Q: The target is a GAF domain-containing protein from Luteitalea sp.: MDSGEIKKRLRHTIDRARRETAARRQTTEQARADWERVLEHATPLCRQLVQALRAEGVLFTLGTPAGELRLDADRTPSDYIALSLDTFQRPATVVGHVSYVRGQRVVVNEHIVADATDIAALTEERVLAFLLDAIVPFVER

The starting nanobody, numbered sequentially, is: DVQLVESGGGLVQPGGSLRLSCAASESIFRIYAIAWYRQGPGEQRELVAVIGRNGRTNYADSVKGRFTISRDNAKNMVYLLMSNLRPEDTAVYYCNRGDNGPWGQGTQVTVSS

Backbone model:
């Protein structure tokens, strides 16, 4: 193998590596855009859920930090529900965290709400359905 | 998965003070409430203090008024300031995001004259 062949094979390797990196970046940006669209439509429904819970004596505060939707219990620092896009793992996924207290134990459950191929089809109704299931530990007393 | 590291333990006399530190990854710090636990010799691990992402706190009755949990969002750190330490506070102290593990190595606090 001569030096010309080595240079050609190196160029191909570099080009392939750069294309793969660019594709991963574009897929993550699309997942982020899809998730932000879902959050925009889900937030008004979540606000209504929080008000309905308040009427039942269950006090949560809605937060929408960038890329997240969360319900934090007003009095209990360990009680919360958080929905976020996890982009440090591939493929990107929407993950729900549900944290609550039983006795003197803090239980944290993690759920995959939508994988990367499913985020584009994710709807505010599916987000609400997840939240309705996730609030059960906080209302069953 | 475990990205919480405890430090700041040591030997201290009764009535003394120590500040424990818990370093967390940005993702853990952003999502979870962080809690300090302790385990004394021959005892089960018990919850000591909790701080939520929003800064709200809760304490075990045995440490109320003596311990203060706090967080520094810029440094991704949670602290436990322990004051007026007693021999019964002797334990390995752990920080974690919940009781269901995994646990770090902890930091030993020994209160003895």
């Amino acid at each position: 193998m001569d030096s010309g062949e080595i240079k050609k094979r190196l160029r191909h390797t570099i080009d392939r590596a750069r294309r793969e990196t660019a594709a991963r970046r574009q897929t993550t940006e699309q997942a982020r855009a899809d998730w932000e669209r879902v959050l925009e439509h889900a937030t008004p429904l979540c606000r209504q859920l929080v008000q309905a819970l308040r009427a039942e004596g269950v006090l949560f505060t809605l937060g929408t930090p960038a890329g997240e939707l969360r319900l934090d219990a007003d009095r209990t620092p360990s009680d919360y529900i958080a929905l976020s896009l996890d982009t440090f793992q591939r493929p990107a996924t929407v993950v729900g965290h549900v944290s609550y207290v039983r006795g003197q134990r803090v239980v944290v459950n993690e759920h995959i709400v939508a994988d990367a191929t499913d985020i584009a089809a994710l709807t505010e109704e599916r987000v609400l359905a997840f939240l309705l299931d996730a609030i059960v530990p906080f209302v069953e007393r | 998965d475990v990205q919480l590291v405890e430090s700041g333990g040591g030997l201290v006399q009764p009535g003394g003070s120590l500040r424990l530190s818990c370093a967390a990854s940005e993702s853990i710090f952003r999502i979870y409430a962080i809690a300090w636990y302790r385990q004394g010799p021959g005892e089960q691990r018990e919850l000591v203090a909790v701080i939520g992402r929003n800064g709200r706190t809760n304490y075990a009755d045995s440490v109320k008024g003596r311990f203060t949990i706090s967080r520094d969002n810029a440094k991704n750190m949670v602290y436990l300031l322990m004051s007026n330490l007693r021999p019964e506070d002797t334990a390995v102290y752990y920080c974690n995001r919940g009781d269901n593990g995994p646990w770090g190595q902890g930091t030993q606090v020994t209160v003895s004259s």

All structures and binding effects here come from computation, not measurement.

What does the first step, R30Y/G52F/R56T/N58W in the binder's CDR1 and CDR2, do?

A: It is predicted to be strongly deleterious, and no reliable complex emerges. In the starting design, binder R30 and R56 form salt bridges with target E68 and D74, while G52 and N58 lie by target P77. Removing both charges and adding bulky rings could each do harm, but their effects can't be separated.

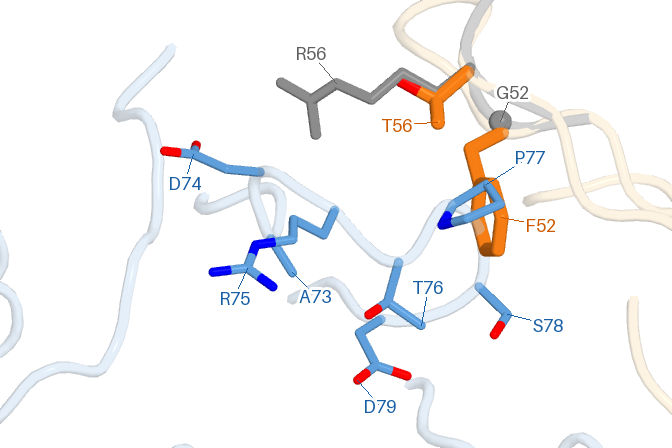
R56T and G52F, overlaid on the earlier pose near target D74, P77 and S78, with old side chains gray, new ones orange and target residues blue. These views use one predicted model apiece and draw its polar contacts as dashes; the text goes by what most predictions agree on, which may be fewer bonds.

Q: What about Y32Q alone, in CDR1?

A: The variant is predicted to bind much more weakly, with no dependable placement. Binder Y32 hydrogen-bonds to target H97 and rests against both H97 and V108. Glutamine can still hydrogen-bond, so the ring's shape and reach probably matter.

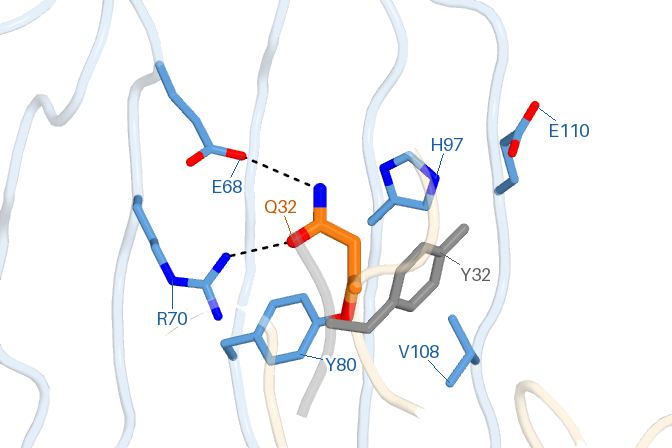
Y32Q with target H97, V108 and E110.

Q: How does I31T/I51F/R56N/N58P fare?

A: It underperforms badly in silico, leaving the binding mode unresolved. Binder I31 leans on target H97, and its backbone hydrogen-bonds to target R70. Threonine offers less nonpolar surface there. In CDR2, R56N gives up the salt bridge to target D74, while phenylalanine and proline may distort the region facing target P77. No single cause stands out.

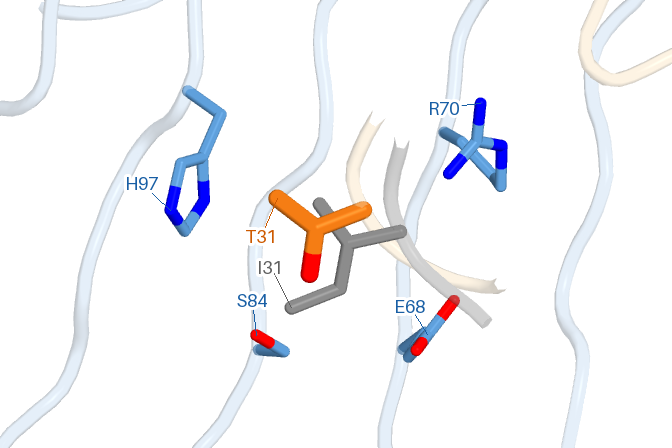
I31T, overlaid on the earlier pose near target R70 and H97.

Q: And I31T/Y32F/G98A/D99V, spanning CDR1 and CDR3?

A: This set is predicted to be very damaging and yields no trustworthy pose. Binder D99 lies along target R105 and V106, pairing backbones with V106 and making a further hydrogen bond to that backbone. Valine has no polar side chain to offer, and Y32F removes the hydroxyl available to target H97. The changes at binder 31 and 98 may also contribute.

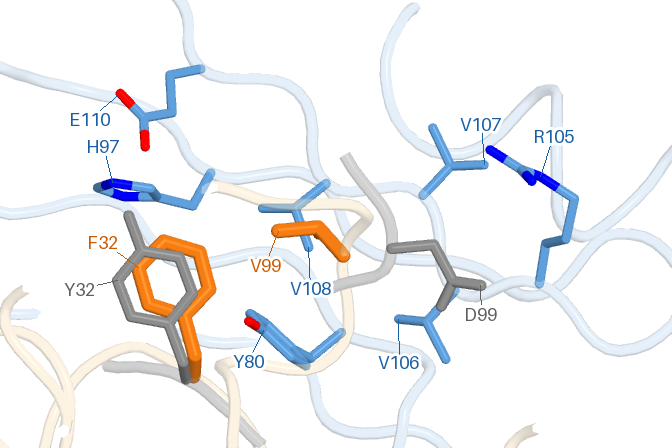
D99V and Y32F, overlaid on the earlier pose near target H97, R105, V106 and V108.

Q: What happens with R97F in CDR3?

A: It is predicted to bind more tightly and becomes the baseline. Binder R97 only grazes target V106 and V108, whereas phenylalanine settles against V108. A nonpolar ring suits a valine neighbor, which may explain the gain. Binder A33 also acquires a backbone hydrogen bond to target Y80.

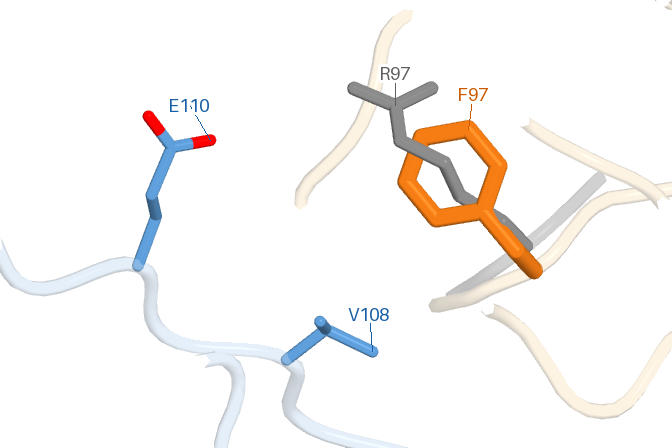
R97F beside target V108 and E110.

Q: With that carried forward, what does G52A do in CDR2?

A: The mutation is predicted to be highly deleterious, and the complex can't be modelled with confidence. Binder G52 has only a glancing contact with target P77, so lost contacts don't explain it. Perhaps there is no room for a methyl group, or the loop needs a backbone shape that glycine allows.

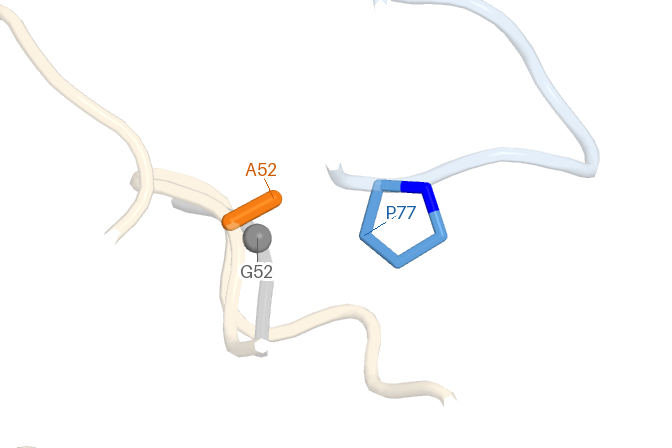
G52A beside target P77.

Q: How about R30S/Y32W/R53F/G98S?

A: Predicted binding is far weaker, and no convincing pose is found. Binder R30 and R53 both form salt bridges with target E68, and neither replacement can. Removing R53 takes a positive charge away from target R70, but any relief is evidently not enough. Tryptophan by target H97 and serine near target V106 and V108 further blur the cause.

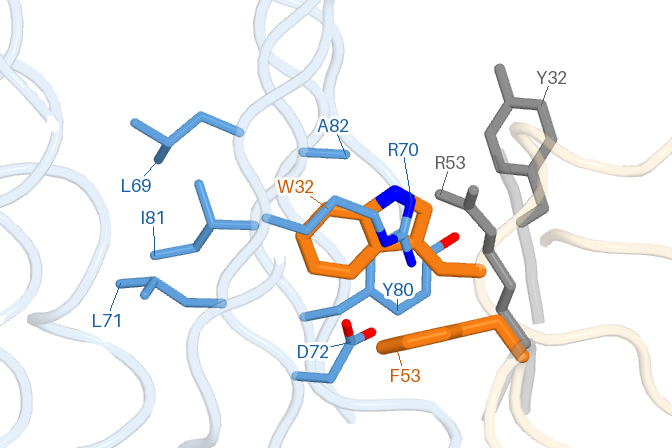
Y32W and R53F, overlaid on the earlier pose near target R70, D72 and Y80.

Q: What does R56G do by itself?

A: It underperforms the baseline in silico. Binder R56 lies against target D74 and hydrogen-bonds to its backbone, while glycine merely brushes target P77. The effects spread: binder A33 loses its bond to target Y80, and binder D99 loses its extra bond to the target V106 backbone. New contacts from binder Y37 to target V106 and binder L47 to target Q104 apparently don't compensate.

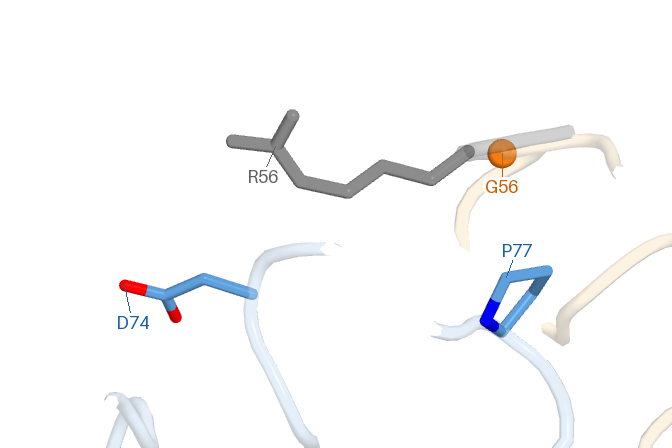
R56G with target D74 and P77.

Q: And I51K/R56S/G98F/N100F?

A: Together they are predicted to be severely damaging, with no credible docking. Binder R56 and N100 hydrogen-bond to the backbones of target D74 and V108; serine is much shorter than arginine, and phenylalanine's side chain can't make such a bond. A charge at binder 51 or a ring at binder 98, close to target V106 and V108, could also be responsible.

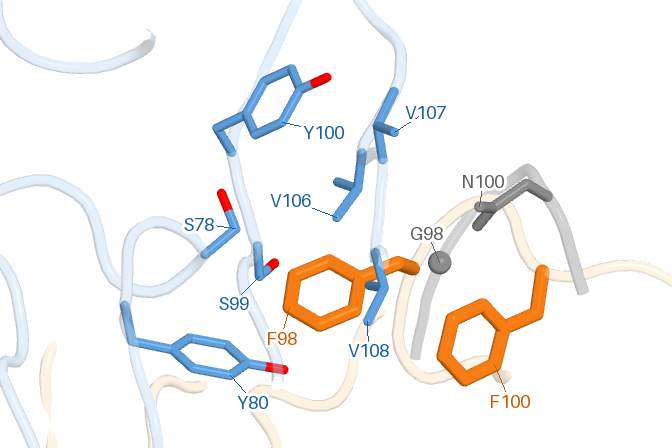
N100F and G98F, overlaid on the earlier pose near target Y80, V106 and V108.

Q: What comes of Y32I/N58H/F97G/D99E?

A: The variant falls far short in silico, and its placement is uncertain. It removes the rings of binder Y32 and F97, both of which cover target V108. It also lengthens binder D99 beside target V106 and alters the contact with target P77. Lost aromatic packing is a plausible cause, though not an isolated one.

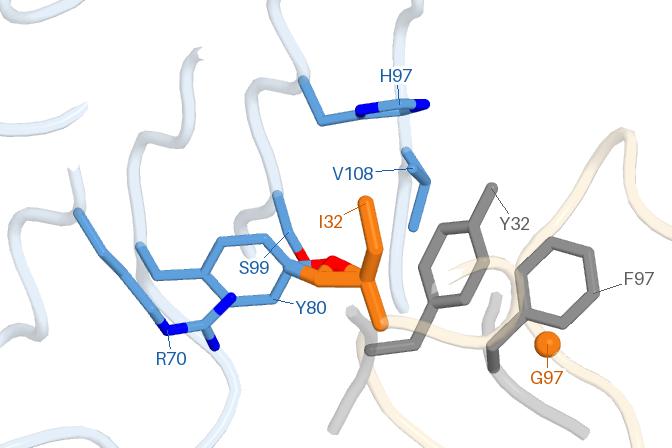
Y32I and F97G with target Y80, H97 and V108.

Q: What about D99N alone?

A: It is predicted to bind more weakly. Asparagine still touches target R105 and keeps the backbone pairing with target V106, but the additional hydrogen bond to V106 disappears. Binder Y37 and L47 pick up contacts with target V106 and Q104. Since the side chains are similar in size, aspartate's charge or hydrogen-bond acceptors probably make the difference.

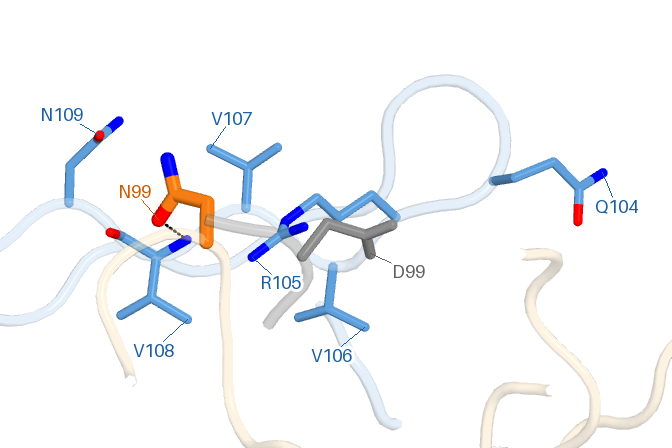
D99N with target Q104, R105 and V106.

Q: How does R56G/N58T/F97R/N100L fare?

A: It outperforms the baseline in silico and replaces it. Binder N100's hydrogen bond to the target V108 backbone gives way to leucine nestling against V108 and E110. Position 97 returns to arginine and makes only slight contact, so leucine may take over the nonpolar role of F97. Binder T58 keeps the contact with target P77, Y32 gains a hydrogen bond to target E110, and L47 meets target Q104.

The hold on target D74 and the bond to target Y80 are lost. R56G is unfavorable alone in the previous baseline, so the other mutations either offset it or change its effect. None can be credited individually.

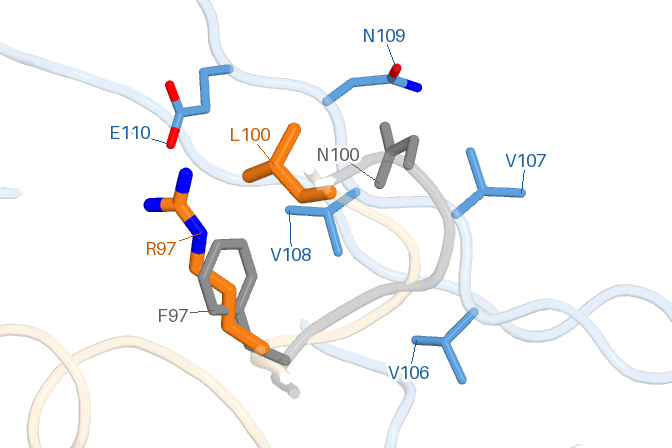
N100L and F97R with target V106, V108 and E110.

Q: From there, what does S27G/I31L/R97K/D99S do?

A: It is predicted to be strongly deleterious and gives no well-defined complex. In this baseline, binder D99 forms a salt bridge with target R105, which serine can't preserve. Leucine also reshapes the binder's contact with target H97. Binder S27 and R97 have little direct contact, but indirect effects remain possible.

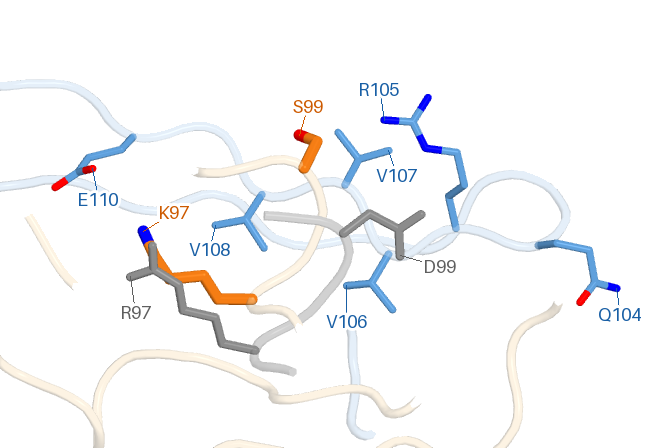
D99S and R97K with target R105, V106, V108 and E110.

Q: And I31M alone?

A: Much weaker binding is predicted. Methionine keeps both the backbone bond to target R70 and the contact with target H97, so the local contacts don't explain it. However, binder R30 loses its salt bridge to target E68, while binder R53 gains one to target D72. Isoleucine's branched shape may help hold CDR1 in position.

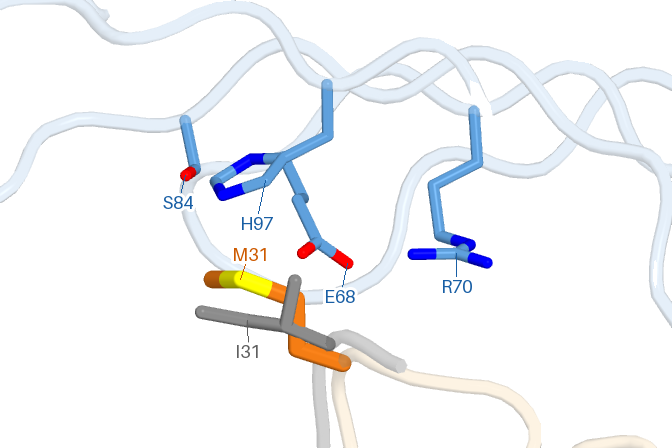
I31M with target E68, R70 and H97.

Q: What happens with R97W?

A: It is predicted to be very damaging. Like arginine, tryptophan only skims target V108, without the snug contact phenylalanine makes in an earlier baseline. Binder Y32 loses its bond to target E110, and D99 its extra bond to target V106, although binder Y37 gains one to V106. The larger ring may disturb its neighbors now that leucine occupies binder position 100.

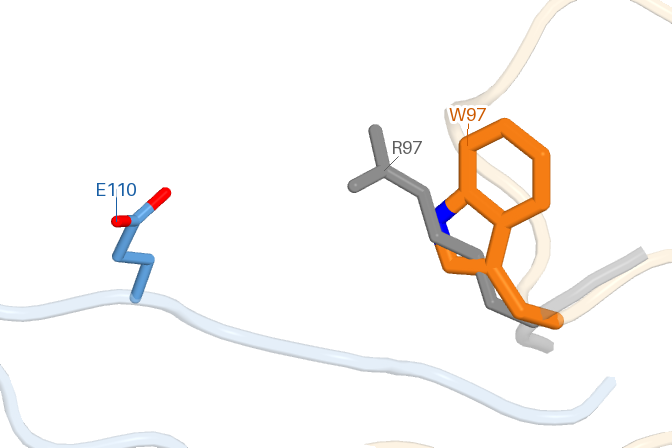
R97W near target E110.

Q: What about R30E?

A: The variant is predicted to bind far more weakly. Binder R30's salt bridge to target E68 is gone, and glutamate makes only a faint contact with target R70. Reversing the charge probably turns attraction to E68 into repulsion.

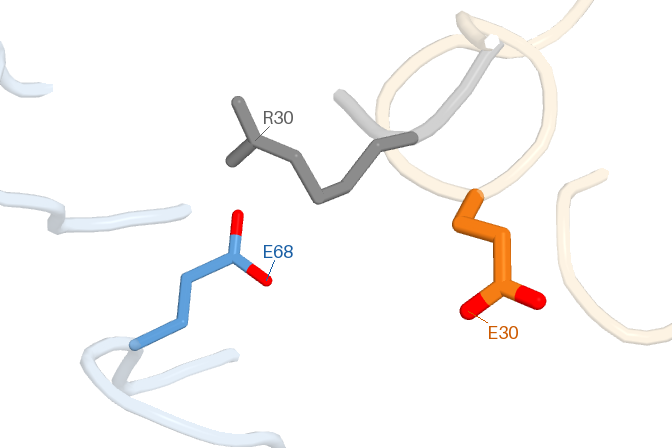
R30E with target E68.

Q: How does G52W fare?

A: It underperforms by a wide margin in silico, with no reliable binding mode. Binder G52 sits at the edge of target P77. Alanine is also poorly tolerated here, so the position appears to need glycine's small size or backbone freedom.

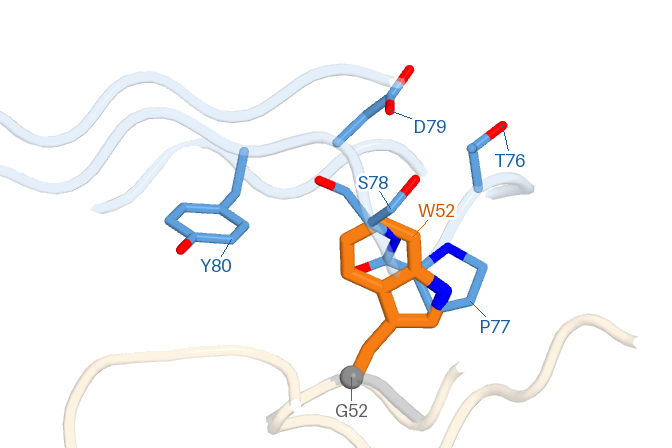
G52W, overlaid on the earlier pose near target P77, S78 and Y80.

Q: And S27L, in CDR1?

A: It is predicted to be deleterious. Binder S27 has no lasting contact with the target, and leucine gains only a light touch on target F88. Elsewhere, binder V50 leaves target P77. Binder D99 trades its packing against target R105 and its extra bond to V106 for contacts with target V107 and V108, while binder Y37 bonds to V106. This suggests that the whole binder shifts unfavorably.

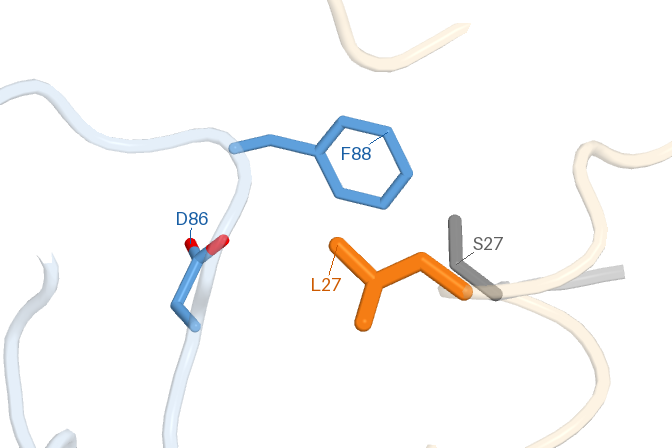
S27L with target D86 and F88.

Q: Which design comes out on top?

A: The one carrying R56G/N58T/N100L relative to the start, with the original arginine restored at 97. It is predicted to bind much more tightly than the starting nanobody, though its modelled interface is only moderately confident.

Its sequence is: DVQLVESGGGLVQPGGSLRLSCAASESIFRIYAIAWYRQGPGEQRELVAVIGRNGGTTYADSVKGRFTISRDNAKNMVYLLMSNLRPEDTAVYYCNRGDLGPWGQGTQVTVSS

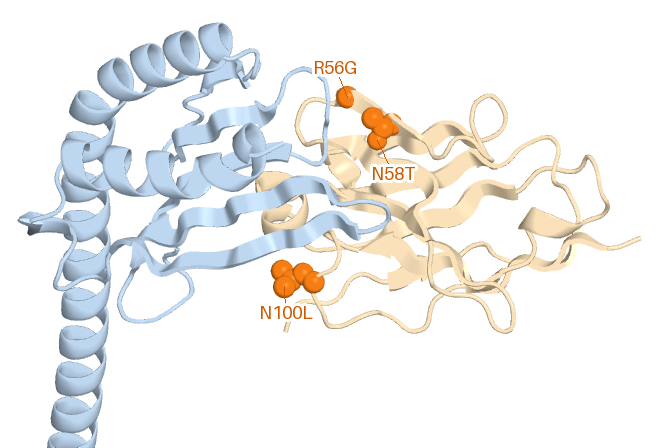
The whole final complex, with the target pale blue, the binder pale orange and side chains that differ from the start as orange spheres.

Q: What does this target want from a binder?

A: The predictions favor positive charge facing target E68, supplied by binder R30 and R53, with direct evidence for R30. They favor isoleucine at binder 31 and tyrosine at 32, both against target H97.

Along the target strand containing R105, V106 and V108, they favor aspartate at binder 99, which pairs with the V106 backbone and can form a salt bridge with R105. Nonpolar cover for V108 accompanies both improvements, through phenylalanine at binder 97 or leucine at 100. Binder V50 and T58 cover target P77, and framework L47 meets target Q104 and V106. The contact with target D74 is dispensable in the final combination.

The predictions argue against a side chain at binder 52, negative charge at 30, methionine at 31, glutamine at 32, asparagine at 99, leucine at 27, and tryptophan at 97 alongside L100. New contacts alone are a poor guide, since several variants gain some while disturbing those of binder R30 or D99 and are predicted to bind more weakly.